Tuning a minibinder against a Halogeometricum protein

The starting design is a 73-residue minibinder with three helices, modelled lying across the strands of a predicted DNA binding protein from Halogeometricum borinquense.

The target sequence is: MLEYTFRIRHEGCWTENLNDRFPDISAAIIYSYRLLGISITMIEATNVSDADAFVEWLNDHEVMTVAQLVSYDADRETAFVSLAGDYETDTEPVLNVLLRNRCFPTVPATVTGGREHWSVIASDHEQVSRTHEELQKIGHVEVDSLRTPELDRLLTGLSEVKQGCPRSLAAPA

The starting binder is: MKTVTIKKVIKDFEENVRFAESIGDEKMAEMLKENLENIKDPYEGKDDISKDDLIKLVMDFEIHIFKKQKEAS

The two are predicted to dock like this:
């Protein structure tokens, strides 16, 4: 079992251009799933000074079918936004590549600096190698680490989830 | 306007529920189960739904369920 941590500039995705338009916004991918080829994603964005401008920008994106503001806390500058993206043939969500190769996120992915920051668990080096090769087809990948997870850290994470902890791929509420 | 088969929609939701459960994401699993029931009851026995109508319906219920889960936390 390996922990594979990487950053990807996902070509053609809204994540690539976020900080060009909104230099201070950082986003966490709370959860994502596929429904008949559409990627449905919930994000938590921080440092959002103008929620309407941010949501409008998302809706103008080529791959975006719709982006909808779920809630906005102006004092914390935090927005939750639901995204429906249709990637068709030009690219695909990073999560689709990961799940197809049985690589499972350990923490919510973060979007900042024109990069998606991912950490996943994979079964072995061959699985990581295939996943990395497929990721390179949709973006520029920089590997941050590839290591055997520490047993105590892994068991602590599994125990929190299995003990009914409300933790998910989402950020803490 | 493109349409999708209700049976395929239900299958995809069921697969997503199993995935969320397998990674221990109880909030995601609950959201998907509630959304599945929202589609299943009124559309059971129908063959097709517009893809655009499906996306809007799913996202509206997702948002409702997500807000409910956050308020309960």
């Amino acid at each position: 079992m390996l922990e594979y941590t990487f950053r990807i500039r996902h070509e053609g995705c809204w994540t690539e251009n976020l900080n060009d338009r909104f230099p201070d916004i950082s986003a966490a991918i709370i959860y994502s799933y596929r429904l008949l080829g559409i990627s449905i994603t919930m994000i938590e964005a921080t440092n959002v000074s103008d929620a309407d401008a941010f949501v409008e920008w998302l809706n103008d994106h080529e791959v975006m079918t719709v982006a909808q503001l779920v809630s906005y806390d102006a004092d914390r500058e935090t927005a939750f936004v639901s995204l429906a993206g249709d990637y068709e043939t030009d690219t695909e969500p990073v999560l689709n590549v990961l799940l197809r190769n049985r690589c499972f996120p350990t923490v919510p992915a973060t979007v900042t600096g024109g990069r998606e920051h991912w950490s996943v668990i994979a079964s072995d080096h061959e699985q990581v190698s295939r996943t990395h090769e497929e990721l390179q087809k949709i973006g520029h990948v920089e590997v941050d680490s590839l290591r055997t997870p520490e047993l105590d850290r892994l068991l602590t994470g599994l125990s929190e989830v299995k003990q009914g902890c409300p933790r998910s791929l989402a950020a803490p509420a | 306007m493109k349409t999708v088969t209700i049976k395929k929609v239900i299958k995809d939701f069921e697969e997503n529920v199993r995935f969320a459960e397998s990674i221990g994401d109880e909030k995601m699993a609950e959201m998907l189960k509630e959304n599945l029931e929202n589609i299943k009851d009124p559309y059971e026995g129908k063959d097709d739904i517009s893809k655009d109508d499906l996306i809007k319906l799913v996202m509206d219920f997702e948002i409702h369920i997500f807000k409910k889960q956050k308020e309960a936390s």

The binder's first helix runs along target Tyr33 to Leu36 and reaches Leu99 and Phe104. Its second helix covers target Tyr31 and Tyr33, and its third crosses the strands from Ile38 to Val70 and Phe80. All structures and binding changes here come from computer prediction, not experiment. Each mutant is compared with its parent, the best design up to that point, and every substitution is in the binder.

Does changing Ile63 to Phe affect binding? It seems to: predicted binding weakens. Ile63, in the third helix, nestles against target Gln68, Val70 and Ser82, while Phe keeps only Val70. The rigid ring is probably too bulky to settle into the same spot.

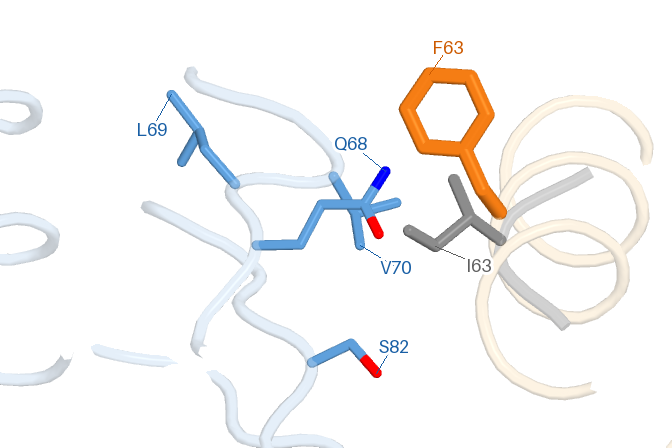
Ile63 to Phe near target Gln68, Val70 and Ser82, with the old side chain gray, the new one orange and target residues blue. Only one of the repeated predictions is pictured each time, with dashes for its possible hydrogen bonds; the text goes by what most predictions agree on, which may be fewer bonds.

Where does a mutant with Asn16 to Trp, Met28 to Ile and Lys70 to Val land? Below the parent, by prediction. In the parent, Asn16 touches target Tyr33 and hydrogen bonds to the Arg34 backbone, Met28 covers Tyr31 and Tyr33, and Lys70 lies against Phe80. The mutant cannot be placed reliably on the target, so its contacts are unknown and no single substitution can be blamed.

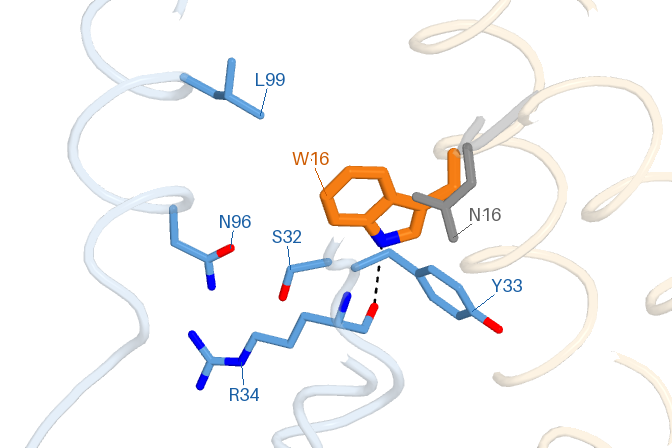
Asn16 to Trp, with target Tyr33, Arg34 and Leu99.

True or false: changing Lys70 to Arg would beat the parent? True, it is predicted to bind better. Both side chains reach from the third helix to target Phe80, but arginine's flat guanidinium group may suit the aromatic ring better. Elsewhere, binder Val9 and Lys51 gain contact with target Leu36, and Ile55 with Leu35. This mutant becomes the parent.

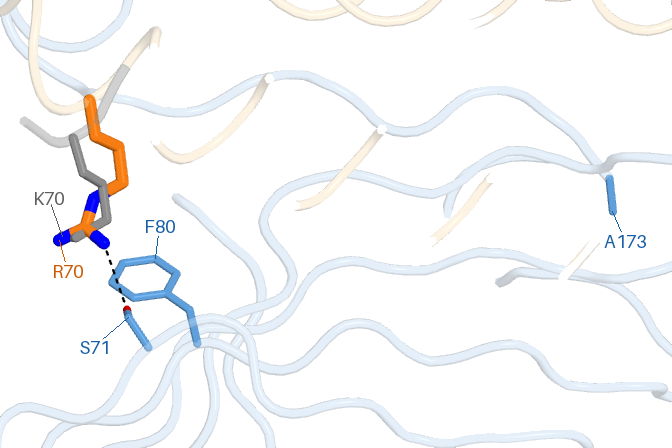
Lys70 to Arg, with target Ser71 and Phe80.

Does Asn16 to Leu make a difference? It appears to: predicted binding falls sharply. Leucine is about the size of asparagine but cannot make its hydrogen bond to the target's Arg34 backbone, and it only grazes Tyr33, Arg34 and Leu35. The binder shifts, and its Asp12 and Lys51 lose their bonds to the target's Leu36 backbone. The amide likely helps align the first helix with this strand.

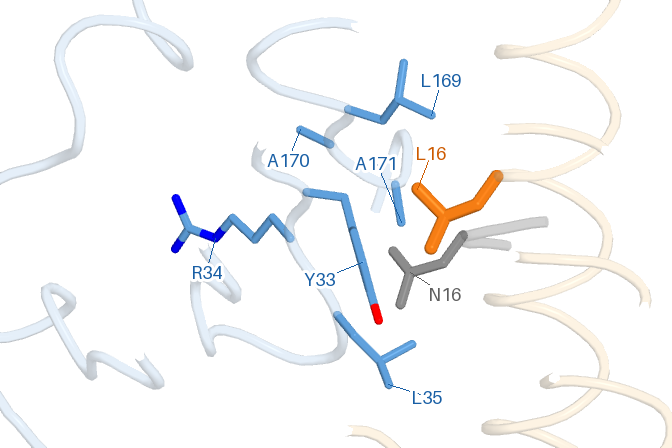
Asn16 to Leu, with target Tyr33, Arg34 and Leu35.

Where does Phe66 to Asn fall relative to the parent? Far below it in the prediction. Phe66, in the third helix, fills a hydrophobic patch made of target Tyr31, Met42 and Phe80. The small, polar Asn just brushes the first two and no longer reaches Phe80, presumably leaving the patch poorly covered. Binder Ile55 and Val58 also lose touch with target Leu35.

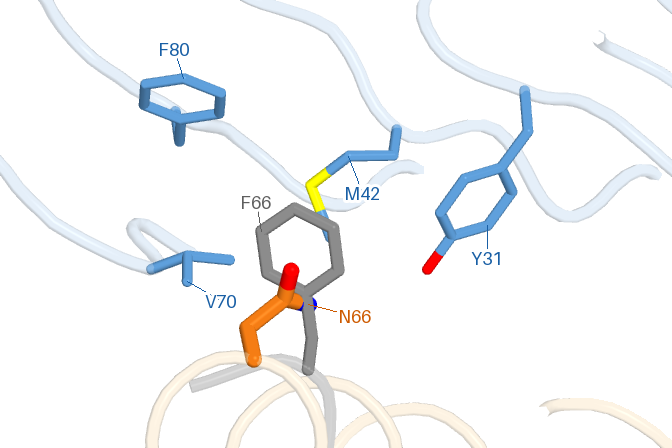
Phe66 to Asn, with target Tyr31, Met42 and Phe80.

True or false: Lys8 to Leu would improve on the parent? False, it is expected to bind less well. Lys8, in the first helix, lies against target Leu36 in a loop, probably using the long hydrocarbon part of its side chain. The shorter Leu hardly reaches it. The binder moves, and its Lys51 trades Leu36 for a salt bridge with target Asp86.

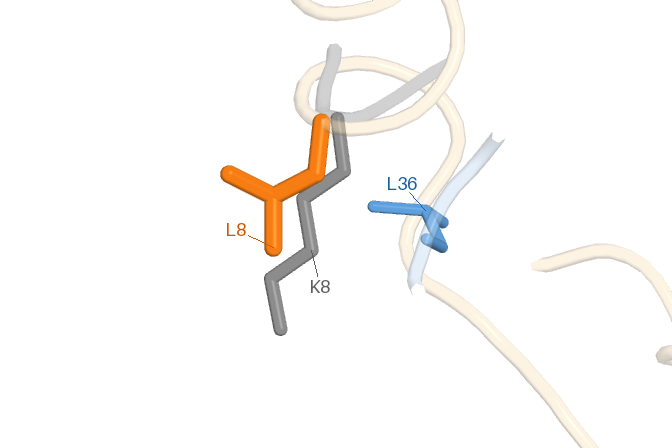
Lys8 to Leu beside target Leu36, with the old binder laid onto the new pose.

Do Asp12 to Ser, Lys51 to Arg and Val58 to Asp together affect binding? They seem to: modelled binding weakens. Asp12 and Lys51 both hydrogen bond to the target's Leu36 backbone. In the repositioned mutant, Ser12 bonds to the Arg34 backbone instead, and Arg51 pairs with Asp86. Asp58 keeps valine's contact with Leu35 and adds a bond to Tyr33, while binder Glu62 loses its own bond to that tyrosine. The new polar contacts apparently fail to repay the losses, though the three effects cannot be separated.

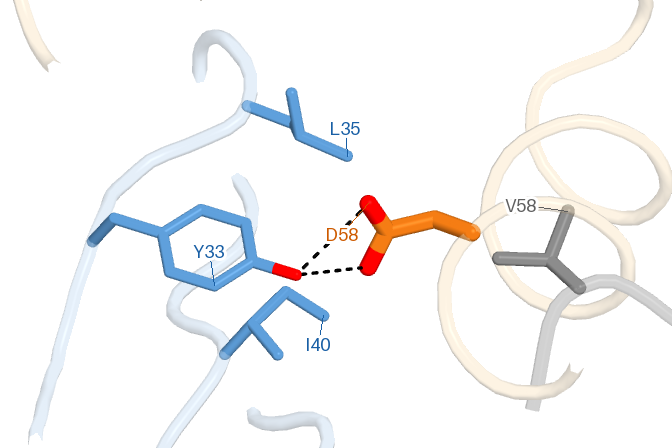
Val58 to Asp, with target Tyr33, Leu35 and Ile40.

Where does Phe66 to Leu land? Far below the parent in predicted binding. Leucine stays hydrophobic, yet like Asn it loses target Phe80 and only skims Tyr31 and Met42, and the binder slips out of position. Being greasy is evidently not enough: the patch seems to need the reach and broad face of the ring.

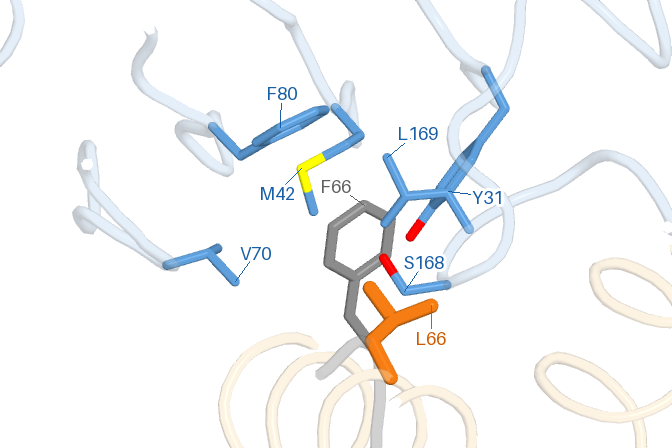
Phe66 to Leu, with target Tyr31, Met42 and Phe80.

True or false: combining Asp12 to Arg, Asp25 to Asn and Leu54 to Met would beat the parent? False, the prediction is weaker binding. Arg12 gives up the bond to the target's Leu36 backbone and only brushes Leu35. Position 25, in a loop, and position 54, in the third helix, make slight contact both before and after. The binder also shifts, loosening its hold on target Tyr31 and Tyr33. Position 12 is a plausible culprit, but this mutant does not isolate it.

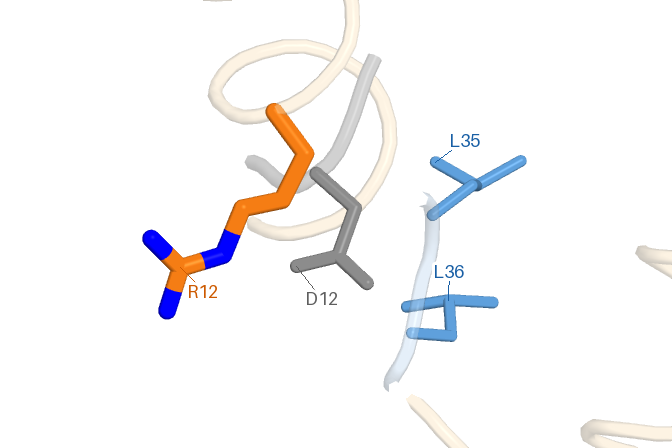
Asp12 to Arg, with target Leu35 and Leu36.

Does Phe13 to Val matter for binding? It seems to: predicted binding is much weaker. Phe13 extends from the first helix onto target Leu35, which the short valine can scarcely reach. As the binder resettles, its Asn16 comes away from target Tyr33 and its Lys51 from Leu36. The large side chain may both cover Leu35 and brace its neighbours.

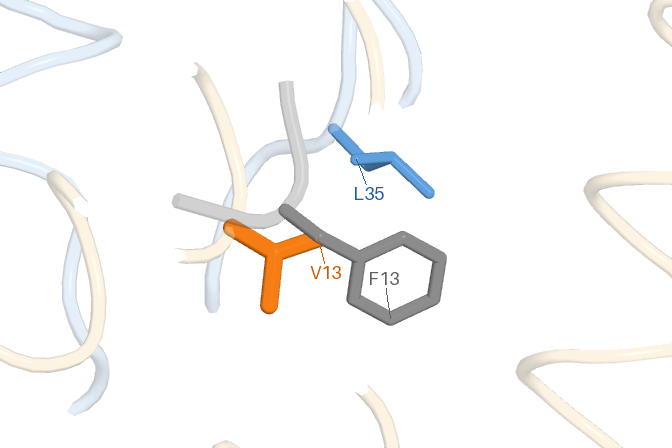
Phe13 to Val, with target Leu35.

Where does Glu62 to Ile sit against the parent? Far below it, as modelled. From the middle of the third helix, Glu62 hydrogen bonds to target Tyr31, Tyr33 and Ser82. Isoleucine touches both tyrosines and Met42 but makes none of those bonds, and the binder moves. This spot looks aromatic, yet its hydroxyl groups seem to want a polar partner.

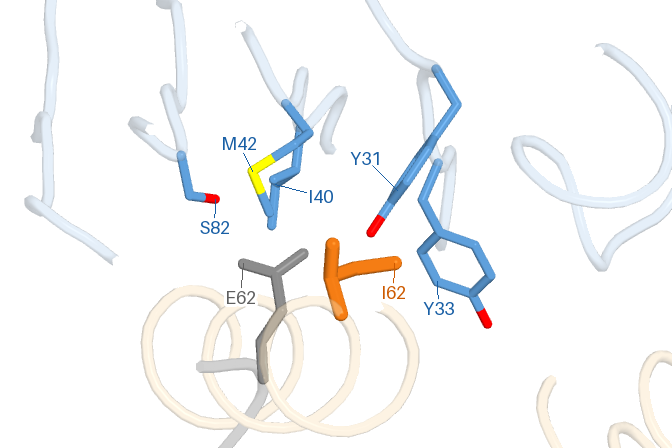
Glu62 to Ile, with target Tyr31, Tyr33, Met42 and Ser82.

True or false: Ser73 to Gln would outperform the parent? True, according to the prediction. This is the binder's C-terminal residue, and neither side chain keeps a steady contact with the target. Binder Met59 gains a contact with target Gln68, but the contacts do not really explain the improvement. Gln73 is carried forward alongside Arg70.

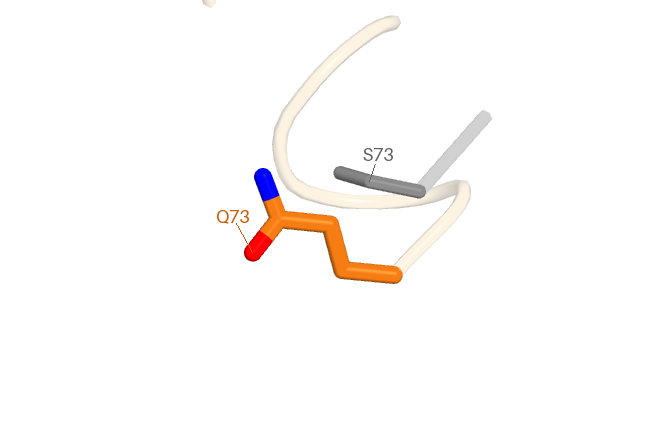
Ser73 to Gln, with no target residue close enough to be drawn.

Do Asp25 to Asn, Met59 to Ile and Phe66 to Arg change binding? They appear to: predicted binding drops steeply. Asp25 has no lasting target contact in the parent, but Met59 spreads over target Val66, Gln68, Ser82, Leu83 and Ala84, and Phe66 fills its hydrophobic patch. No dependable placement emerges for the mutant. Losing Phe66 could be enough, given the earlier results, so this says little about the other two substitutions.

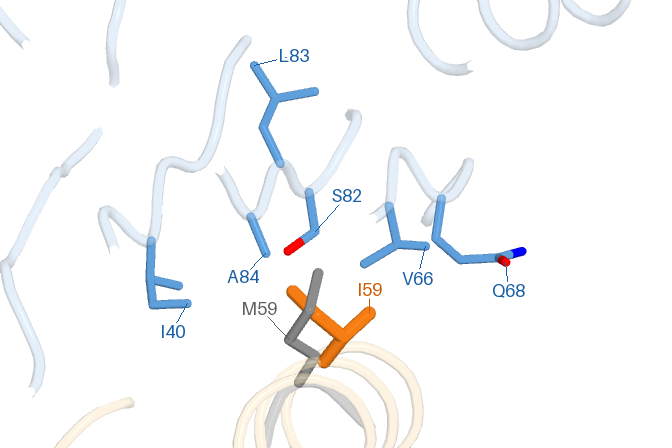
Met59 to Ile, with target Val66, Gln68, Ser82 and Ala84.

Where does Ile23 to His land? Far below the parent in the prediction. Ile23, late in the first helix, touches target Phe104 and Leu169, while His keeps only Phe104. The binder shifts, and its Asn16, Met28 and Met31 all lose contact with target Tyr33. A polar ring may fit awkwardly here and displace the rest of the interface.

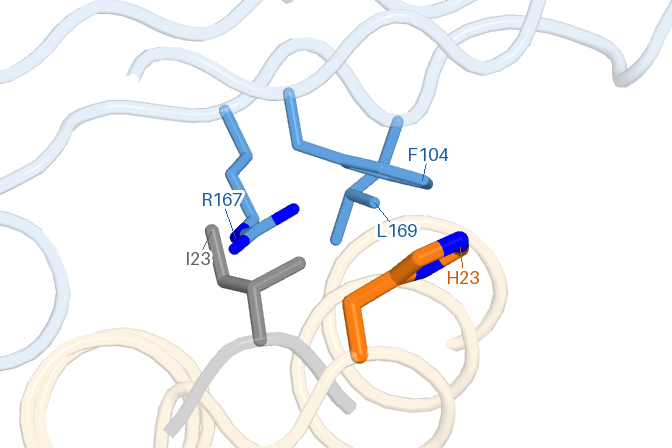
Ile23 to His, with target Phe104, Arg167 and Leu169.

True or false: Glu62 to Phe would bind better than the parent? False, it is predicted to be much worse. The ring rests against target Tyr31 and Tyr33, and the residue's backbone bonds to Tyr31, but glutamate's side-chain hydrogen bonds are gone and the binder is displaced. As with Ile, nonpolar contact seems a poor replacement for a carboxylate.

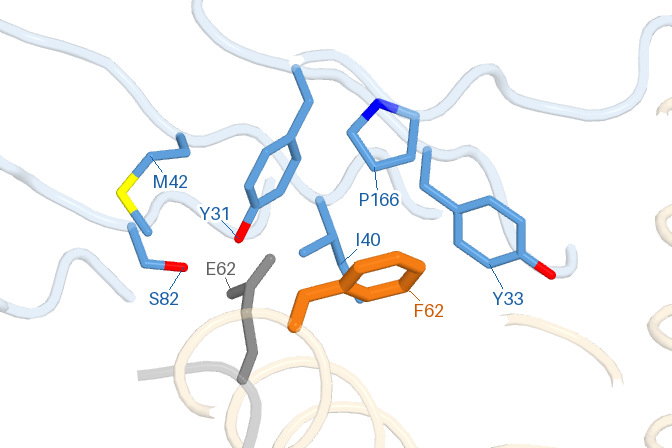
Glu62 to Phe, with target Tyr31, Tyr33 and Ser82.

Do Asp12 to Glu, Ile63 to Ser and Lys67 to Leu affect binding? They seem to: predicted binding improves. The longer Glu12 keeps the bond to the target's Leu36 backbone and also leans against that residue. Ser63 gives up contact with Ser82 but stays beside Val70 and hydrogen bonds to Gln68. Leu67 loses lysine's bond to the Val70 backbone while keeping the nonpolar contact. Any of the three could be responsible, and all pass into the new parent.

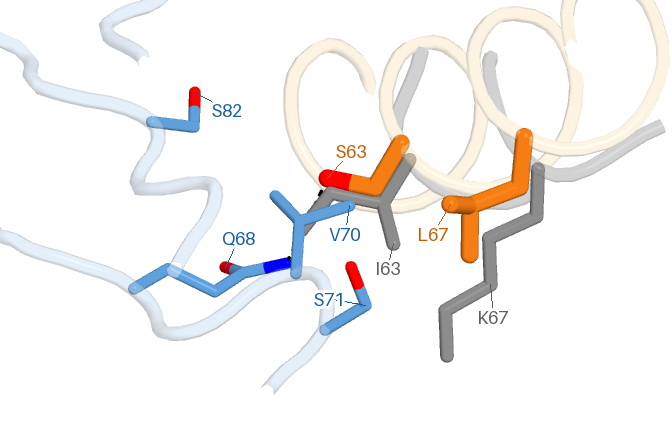
Ile63 to Ser and Lys67 to Leu, with target Gln68, Val70 and Ser82.

Where does a mutant with Ile23 to Ala, Lys51 to Gln and Glu62 to Asp land? About level with the parent in predicted binding. Ile23 touches target Pro166 in this parent, whereas Ala touches Phe104. Gln51 preserves the bond to the Leu36 backbone but loses Ile38. Asp62 lets go of Tyr31 while still bonding to Tyr33. Keeping a carboxylate may be why this fares better than Ile or Phe at 62, although the other substitutions could mask a cost. The parent stays.

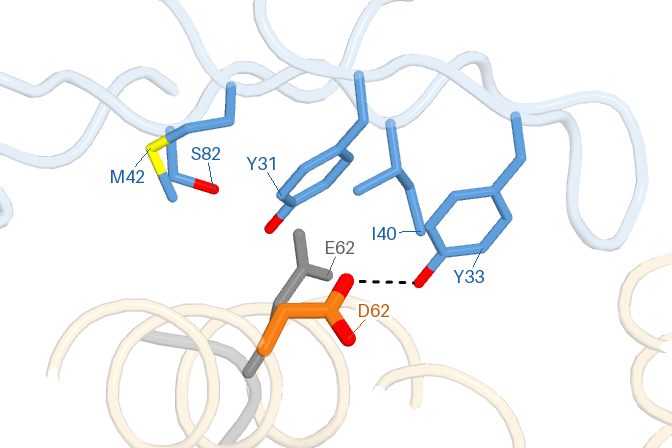
Glu62 to Asp, with target Tyr31, Tyr33 and Ser82.

The best design overall carries Asp12 to Glu, Ile63 to Ser, Lys67 to Leu, Lys70 to Arg and Ser73 to Gln. It is predicted to bind far better than the start, with a confidently modelled interface.

Its sequence is: MKTVTIKKVIKEFEENVRFAESIGDEKMAEMLKENLENIKDPYEGKDDISKDDLIKLVMDFESHIFLKQREAQ

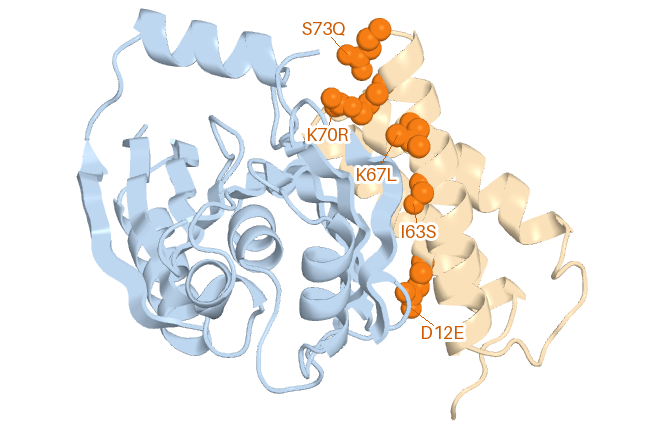
The final complex, with the target pale blue, the binder pale orange and the side chains that differ from the start as orange spheres.

For this target, the predictions favor large aromatic side chains at two binder positions: Phe13 over target Leu35, and Phe66 in the Tyr31, Met42 and Phe80 patch. They equally favor specific polar partners, with Asn16 bonding to the target's Arg34 backbone and a carboxylate at 62 meeting the tyrosine hydroxyls. Around target Leu36, the preferred arrangement is a long Lys8, an acidic residue at 12 and a hydrogen bonding side chain at 51. Arg70 is favored over Lys beside target Phe80, while Glu12, Ser63 and Leu67 are supported only as a set, and the benefit of Gln73 remains unexplained.

The predictions argue against shrinking either phenylalanine, putting hydrophobic residues at 16 or 62, or introducing His at 23 or Phe at 63. The modelled surface rewards close nonpolar cover, provided its backbone and hydroxyl groups keep their hydrogen bonding partners.